# Fitting an antibody to a sigma-70 region 4 protein

A lone tryptophan sits in a loop of the target, and the starting antibody gathers leucine and tyrosine side chains around its broad ring. The target is an RNA polymerase sigma-70 region 4 domain-containing protein from Lactobacillus, and the binder is an Fv, a pair of antibody variable domains.

Target sequence: MDEAYDLGEEPDWNNLVVLKQEVNKLSKMEQVIFYDHLLSNKKITELAAEYGTSRRTLTRLKHDLLVKLRKMLVK

Starting antibody: VH: EVQLVQSGAEVKKPGESLKISCKGSGYTFTDYNIGWVRQMPGKGLEWMGIIRPGNSRIRYSPSFQGQVTISADKSITTAYLQWSSLKASDTAMYYCARIDFITLETYWGQGTLVTVSS VL: DIVMTQTPLSSPVTLGQPASISCRSSQSLALLPNYNALSWLQQRPGQPPRLLIYDASTLDSGVPDRFSGSGAGTDFTLKISRVEAEDVGVYYCMQALKSTLTFGGGTKVEIK

Modelled complex:
């Protein structure tokens, strides 16, 4: 019944316990993007350099992560 | 391959009713929001309102509350914008857009030109 | 409602030169610290709006890399590194933080 996102209300991003539980099941790089980039101030370019990968690769992983979070928010 | 295809241009007289449509395809219609945007000739974009077809909840811009009706028909994956009594000042281009509030991606229809003149 | 203030109103640019467009919001657009509900749209003459950039800095598929977005919170910038003839049109910032979407007033980019 309750949609993951409803009109007239913002998504409840303050429910970090639930988000963290789901993110912790994902790949290490998806966890890095969530914790170091989305929740903190590291830029994708900084993470690409730190982990020896390309900005394009990390941008794609970020998008895939957000798609997974959207699916979790839509029960 | 998400597509929003809007109904064709309309020429109307003041006082007439009108219902224009926005058909979504290539995605699950009930999972996303559809917004309506007005663009008067030579002017910018103005948000009119938004519907989530999955639960039929609607939010109108204060400027358009009571001026138009937004609706959707899930069985044919179509959103609607309608006027009960058109005014000459309703002459504008009208766009629908699918909005993903999580990924922040948007997809836009081709527009429907509405001309209201006597 | 979240007010979006866009400057300049008009940006006449010599072909091949850079353009820079500013957008400021009346409230922070951060869903998470580095996740901002700010998009840039391009509207070429006679065409519908086209998504260029979402999440402040992420280019939409098929958008040339001469476009870039930056900023966070309340202050955002769209840059075109070298303006081409096909870039003529009106650019809008848009917030999608709330279902009450709002747009900047638009910036007309034209070749002088």

Every structure and every effect on binding here is computed, not measured. Numbering runs sequentially along each chain, with no antibody scheme. Antibody residues are labelled heavy-chain or light-chain, and unlabelled residues belong to the target. Each variant is made from and compared with the parent, the best design so far.

## Light-chain p.Leu32Val

Light-chain Leu32, in the binding loop CDR-L1, lies against Trp13, Leu38 and Leu39. Shortening it to valine is predicted to destabilize the complex severely, and no reliable binding arrangement emerges. Valine is still hydrophobic, but it probably lacks the reach to cover this patch.

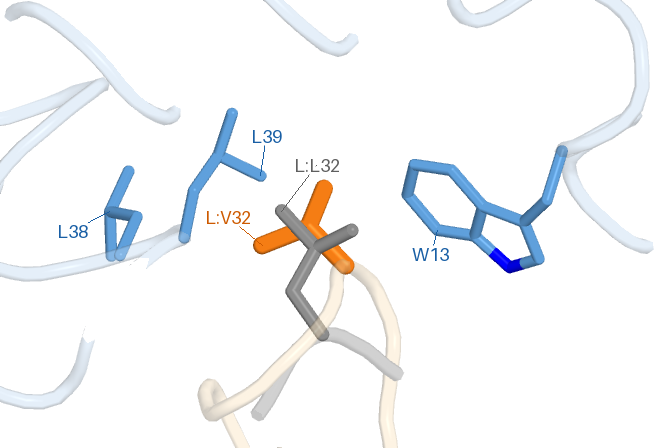
Light-chain p.Leu32Val, with the old side chain in gray, the new one in orange, and the target's Trp13, Leu38 and Leu39 in blue. The close-ups each come from a single predicted structure, whose polar contacts are dashed; some don't hold up in repeat predictions, and the text doesn't count them.

## Heavy-chain p.Arg52Tyr

Heavy-chain Arg52 in CDR-H2 only brushes Glu3, Tyr5, Leu7 and Val74. With tyrosine there, the variant ranks better and becomes the parent.

The new side chain rests on Tyr5 and hydrogen-bonds to the backbone of Asp2, so a ring with a polar tip may suit this stretch. The antibody also shifts, and its losses include the salt bridge from heavy-chain Asp100 to Arg70 and the hydrogen bond from heavy-chain Glu105 to His63.

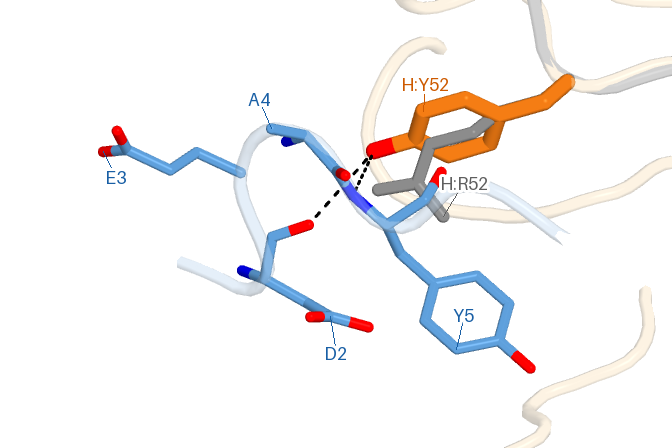
Heavy-chain p.Arg52Tyr near Asp2, Glu3 and Tyr5, with the old binder laid onto the new pose.

## Heavy-chain p.Arg59Thr and p.Phe101Tyr, light-chain p.Leu32Val

Heavy-chain Arg59 (CDR-H2) grazes Leu7 and Gly8, heavy-chain Phe101 (CDR-H3) leans on Leu7, and light-chain Leu32 meets Trp13 and Leu38. With threonine, tyrosine and valine respectively, the antibody is far less likely to bind, by the model. Its placement is uncertain. The valine was damaging alone and could be enough to explain this, though the others may contribute.

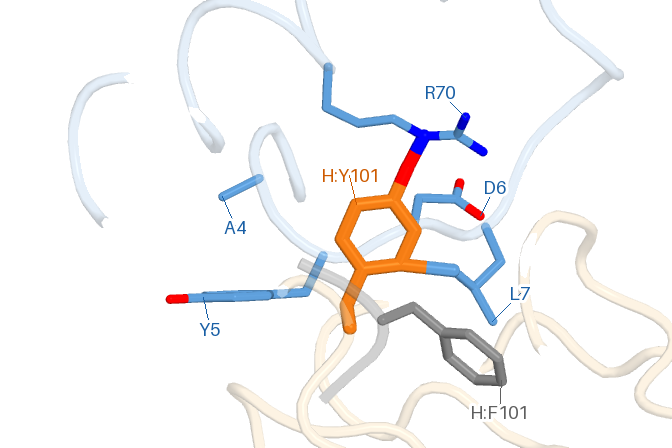
Heavy-chain p.Phe101Tyr with Tyr5, Leu7 and Arg70.

## Heavy-chain p.Ile102Trp

Heavy-chain Ile102 in CDR-H3 nestles against a target helix at Leu66, Val67 and Arg70. Tryptophan in its place ranks far worse.

The large ring hydrogen-bonds to the Glu9 backbone and touches a wide area that includes Pro11, Trp13, Arg70 and Leu73. However, the antibody moves, giving up heavy-chain contacts with Tyr5 and Leu7. The extra bulk seems to fit only at the expense of packing elsewhere.

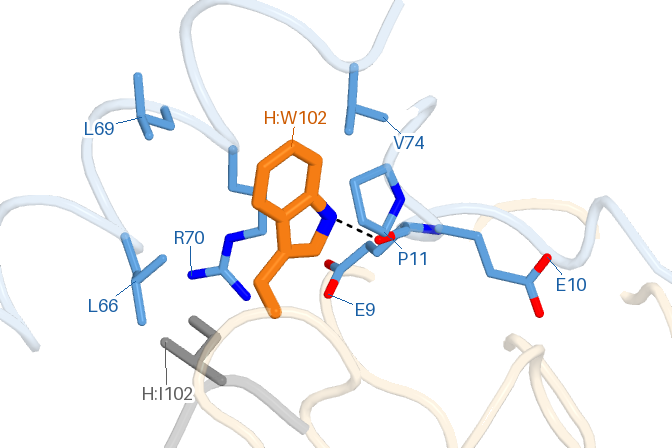
Heavy-chain p.Ile102Trp among Glu9, Pro11, Leu66 and Arg70.

## Heavy-chain p.Ile102His

Histidine now replaces the same isoleucine on Leu66, Val67 and Arg70. The model predicts a much less stable complex. The histidine hydrogen-bonds to Asp2 and keeps Val67 and Arg70, but leaves Leu66, while the shifted antibody loses contacts with Leu7 and Trp13. Taken with the tryptophan result, this suggests that the spot prefers a compact aliphatic side chain to a ring.

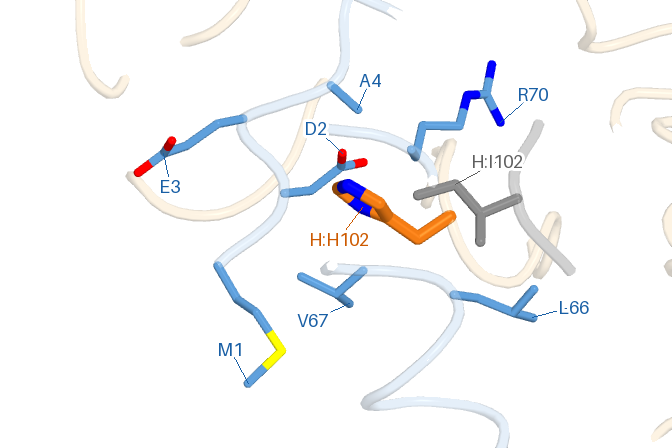
Heavy-chain p.Ile102His with Asp2, Leu66, Val67 and Arg70.

## Light-chain p.Tyr35Gln

Light-chain Tyr35 in CDR-L1 spans Trp13 and Leu66. Glutamine here makes binding far less likely, by the model, which finds no convincing way to dock the variant. A flexible polar amide is probably a poor substitute for an aromatic face between hydrophobic residues.

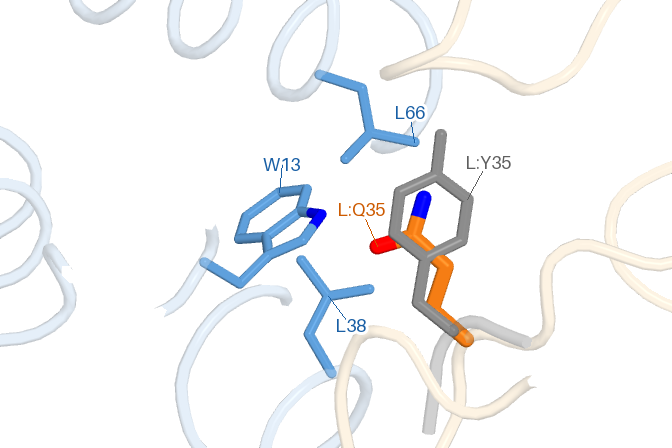
Light-chain p.Tyr35Gln beside Trp13, Leu38 and Leu66.

## Heavy-chain p.Asn55His and p.Arg57Gly, light-chain p.Leu31Gln

In CDR-H2, heavy-chain Asn55 hydrogen-bonds to Asp6, and heavy-chain Arg57 forms a salt bridge with it. Light-chain Leu31 in CDR-L1 touches Trp13. Changing them to histidine, glycine and glutamine is predicted to destabilize the complex greatly, leaving no dependable structure. Losing the positive charge or making a neighbour of Trp13 polar could each matter, but the effects cannot be separated.

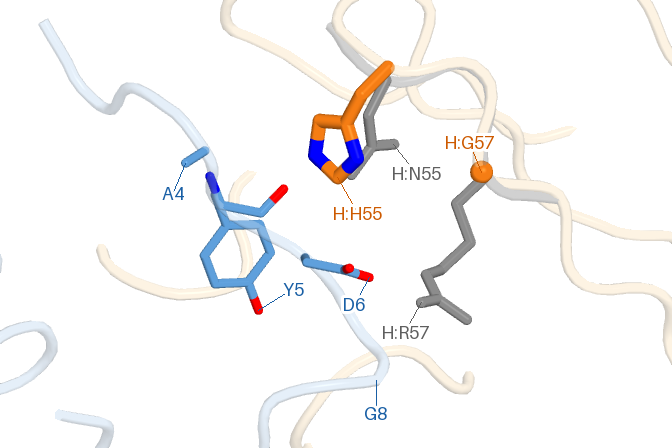
Heavy-chain p.Asn55His and p.Arg57Gly near Tyr5 and Asp6, with the variant laid onto the parent's pose.

## Light-chain p.Leu32Val on the current parent

Valine again replaces light-chain Leu32, which in this parent contacts Trp13 and Leu38. The variant ranks far worse and cannot be placed with confidence. Leucine's extra length appears to matter with or without heavy-chain Tyr52.

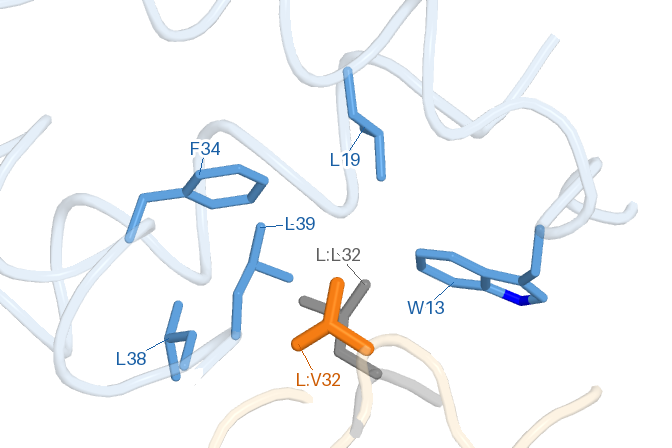
Light-chain p.Leu32Val with Trp13, Phe34, Leu38 and Leu39.

## Heavy-chain p.Arg59Tyr

Heavy-chain Arg59, in only glancing contact with Leu7 and Gly8, becomes tyrosine. By the model, this variant is much less likely to bind, and it has no trustworthy pose. Such faint contacts do not explain so large a drop.

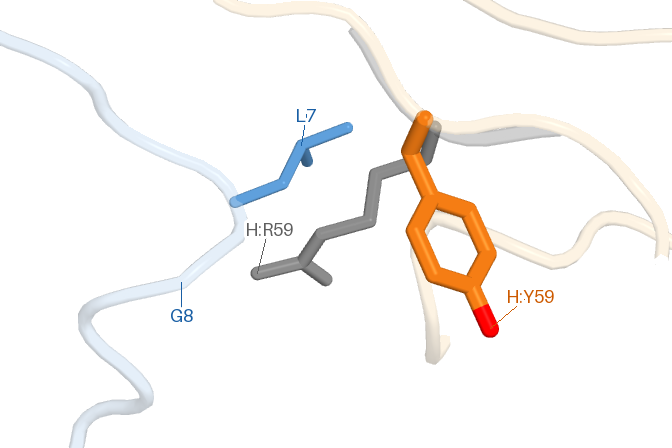
Heavy-chain p.Arg59Tyr near Leu7 and Gly8, with the variant laid onto the parent's pose.

## Light-chain p.Pro33Tyr

Light-chain Pro33 in CDR-L1 sits against Leu39. A tyrosine here is predicted to be strongly destabilizing, and the model settles on no clear complex. Proline restricts the backbone and may hold the neighbouring leucines in position, or tyrosine may simply be too large.

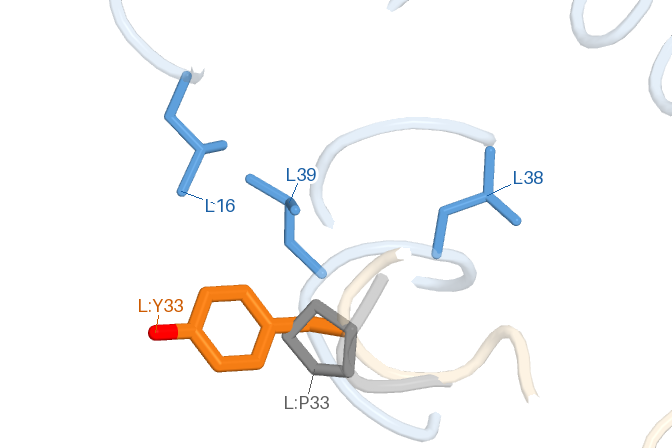
Light-chain p.Pro33Tyr near Leu16, Leu38 and Leu39, with the variant laid onto the parent's pose.

## Heavy-chain p.Arg59Thr

Threonine alone now replaces heavy-chain Arg59 at the fringe of Leu7 and Gly8. The result ranks far worse, with its position on the target unresolved. Both tyrosine and threonine remove a positive charge, so attraction to the target's acidic N-terminal stretch may be what is lost.

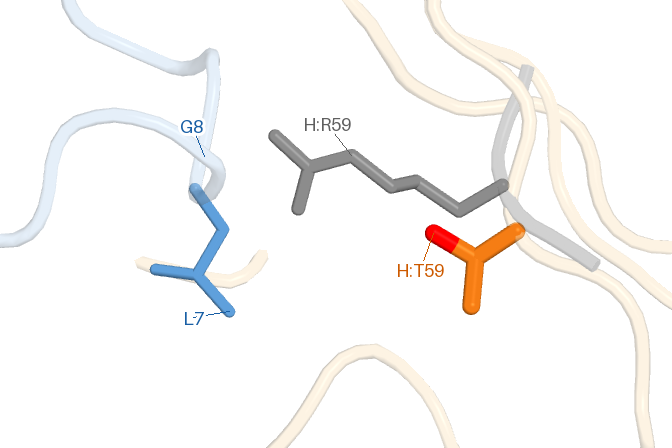
Heavy-chain p.Arg59Thr beside Leu7 and Gly8.

## Heavy-chain p.Phe101Tyr, light-chain p.Pro33Tyr and p.Tyr35Leu

Heavy-chain Phe101 touches Leu7, light-chain Pro33 touches Leu39, and light-chain Tyr35 lies on Trp13 and Leu66. The first two become tyrosine and the third leucine. Binding is far less likely, by the model, and no credible interface forms. The proline mutation was already harmful by itself, so this says little about the other two.

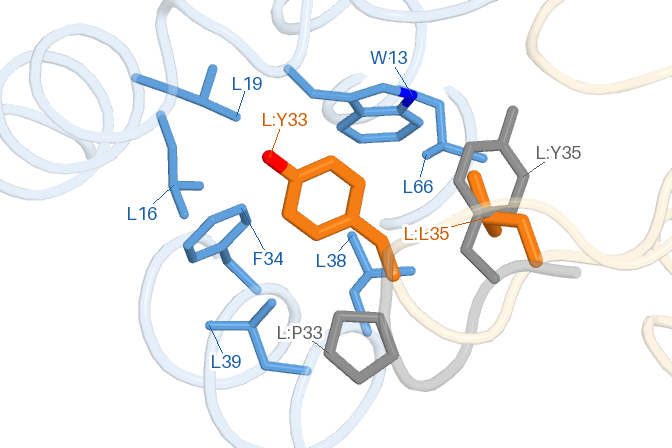
Light-chain p.Pro33Tyr and p.Tyr35Leu with Trp13, Leu38, Leu39 and Leu66.

## Light-chain p.Ser99Asn

Light-chain Ser99 in CDR-L3 rests against Leu7. Asparagine ranks worse and makes no lasting contact with the target. Elsewhere, heavy-chain Asn33 leaves Leu7, and light-chain Asn34 trades a hydrogen bond to the His37 backbone for one to the Ser40 backbone. The smaller serine may fit here more easily.

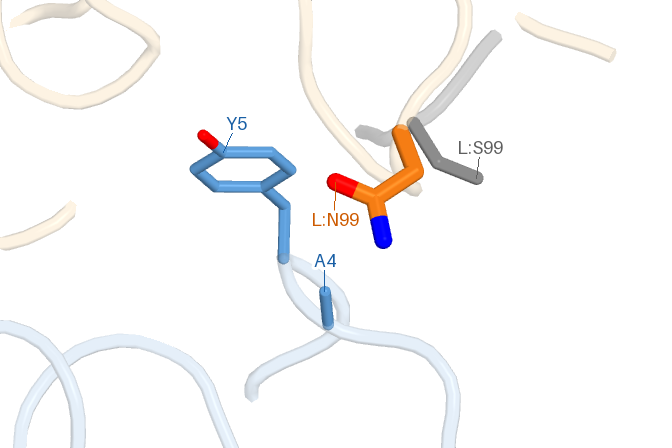
Light-chain p.Ser99Asn with Ala4 and Tyr5, the old binder laid onto the new pose.

## Heavy-chain p.Thr28Asn, light-chain p.Ala96Leu and p.Leu97Lys

Heavy-chain Thr28 (CDR-H1) and light-chain Ala96 and Leu97 (CDR-L3) have no consistent contact with the target. Replacing them with asparagine, leucine and lysine is predicted to stabilize the complex, and all three mutations pass into the parent.

The new residues make no steady contact either, but the antibody repositions. Heavy-chain Asp100 regains its salt bridge with Arg70, heavy-chain Tyr32 meets that same arginine, and heavy-chain Phe101 reaches Pro11. Some heavy-chain packing on Tyr5 and Leu7 disappears. The benefit is probably indirect, perhaps through loop shape, and no single mutation can take the credit.

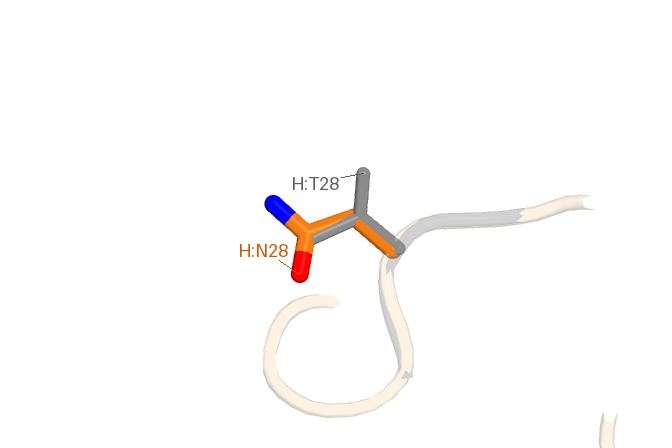
Heavy-chain p.Thr28Asn, with the old binder laid onto the new pose and no target residue close enough to draw.

## Light-chain p.Asn36Tyr

Light-chain Asn36 in CDR-L1 makes no persistent contact with the target. With tyrosine instead, the antibody is more likely to bind, by the model, and this variant becomes the parent. The tyrosine finds no steady partner on the target either, so contacts do not explain the gain. It might support the loop from within the antibody.

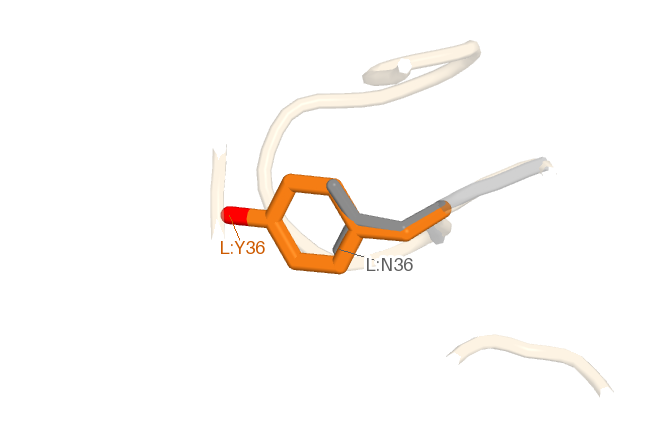
Light-chain p.Asn36Tyr, with no target residue near enough to show.

## Light-chain p.Ser99Lys

In this parent, light-chain Ser99 lies against Glu10 and hydrogen-bonds to it through both backbone and side chain. Lysine ranks far worse. It still touches Glu10, but those hydrogen bonds give way to one with the Glu9 backbone, and heavy-chain Phe101 loses Pro11. As with asparagine, a larger side chain seems to fit poorly, even when its charge complements the target.

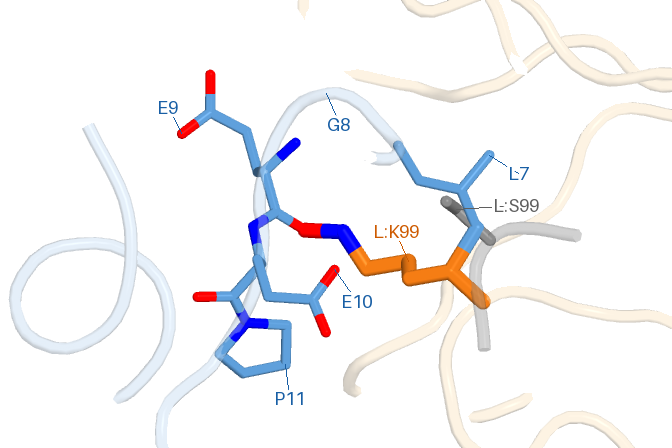
Light-chain p.Ser99Lys beside Glu9, Glu10 and Pro11.

## The resulting design

The best design carries heavy-chain p.Thr28Asn and p.Arg52Tyr with light-chain p.Asn36Tyr, p.Ala96Leu and p.Leu97Lys. It ranks far better than the starting antibody, and its interface is predicted with confidence.

Final antibody: VH: EVQLVQSGAEVKKPGESLKISCKGSGYNFTDYNIGWVRQMPGKGLEWMGIIYPGNSRIRYSPSFQGQVTISADKSITTAYLQWSSLKASDTAMYYCARIDFITLETYWGQGTLVTVSS VL: DIVMTQTPLSSPVTLGQPASISCRSSQSLALLPNYYALSWLQQRPGQPPRLLIYDASTLDSGVPDRFSGSGAGTDFTLKISRVEAEDVGVYYCMQLKKSTLTFGGGTKVEIK

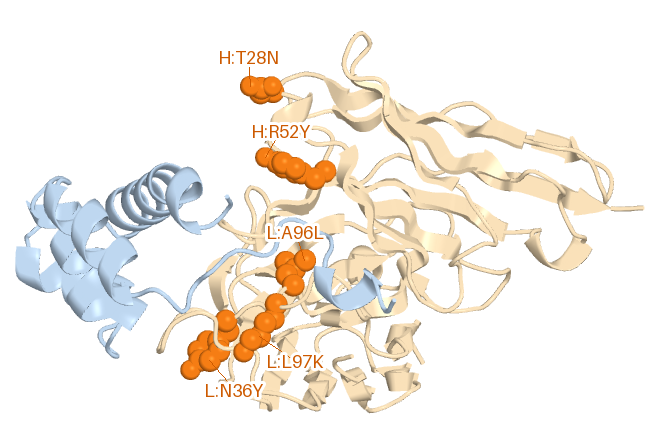
The whole final complex, with the target in pale blue, the binder in pale orange and the side chains that differ from the start as orange spheres.

## What this target wants

The predictions favor hydrophobic cover for Trp13, Leu38, Leu39 and Leu66. Light-chain residues 31 to 35 supply it, with a full-length leucine at 32, proline at 33 and an aromatic tyrosine at 35. Alongside them, heavy-chain position 102 favors a compact isoleucine among Pro11, Trp13, Leu66, Arg70 and Leu73.

Around this core, the modelled interface pairs opposite charges: heavy-chain Asp100 with Arg70, light-chain Asp55 with Lys62, and heavy-chain Arg59 with Glu10. The acidic loop also favors heavy-chain Tyr52, which ends up against Glu9, and the small, hydrogen-bonding light-chain Ser99 at Glu10.

The predictions argue against shortening the CDR-L1 hydrophobic residues or making them polar, replacing that loop's proline with a bulky ring, putting rings at heavy-chain 102, or enlarging light-chain 99. They also favor keeping heavy-chain Arg59, a reminder that a residue with little visible contact in one modelled pose can still be costly to change.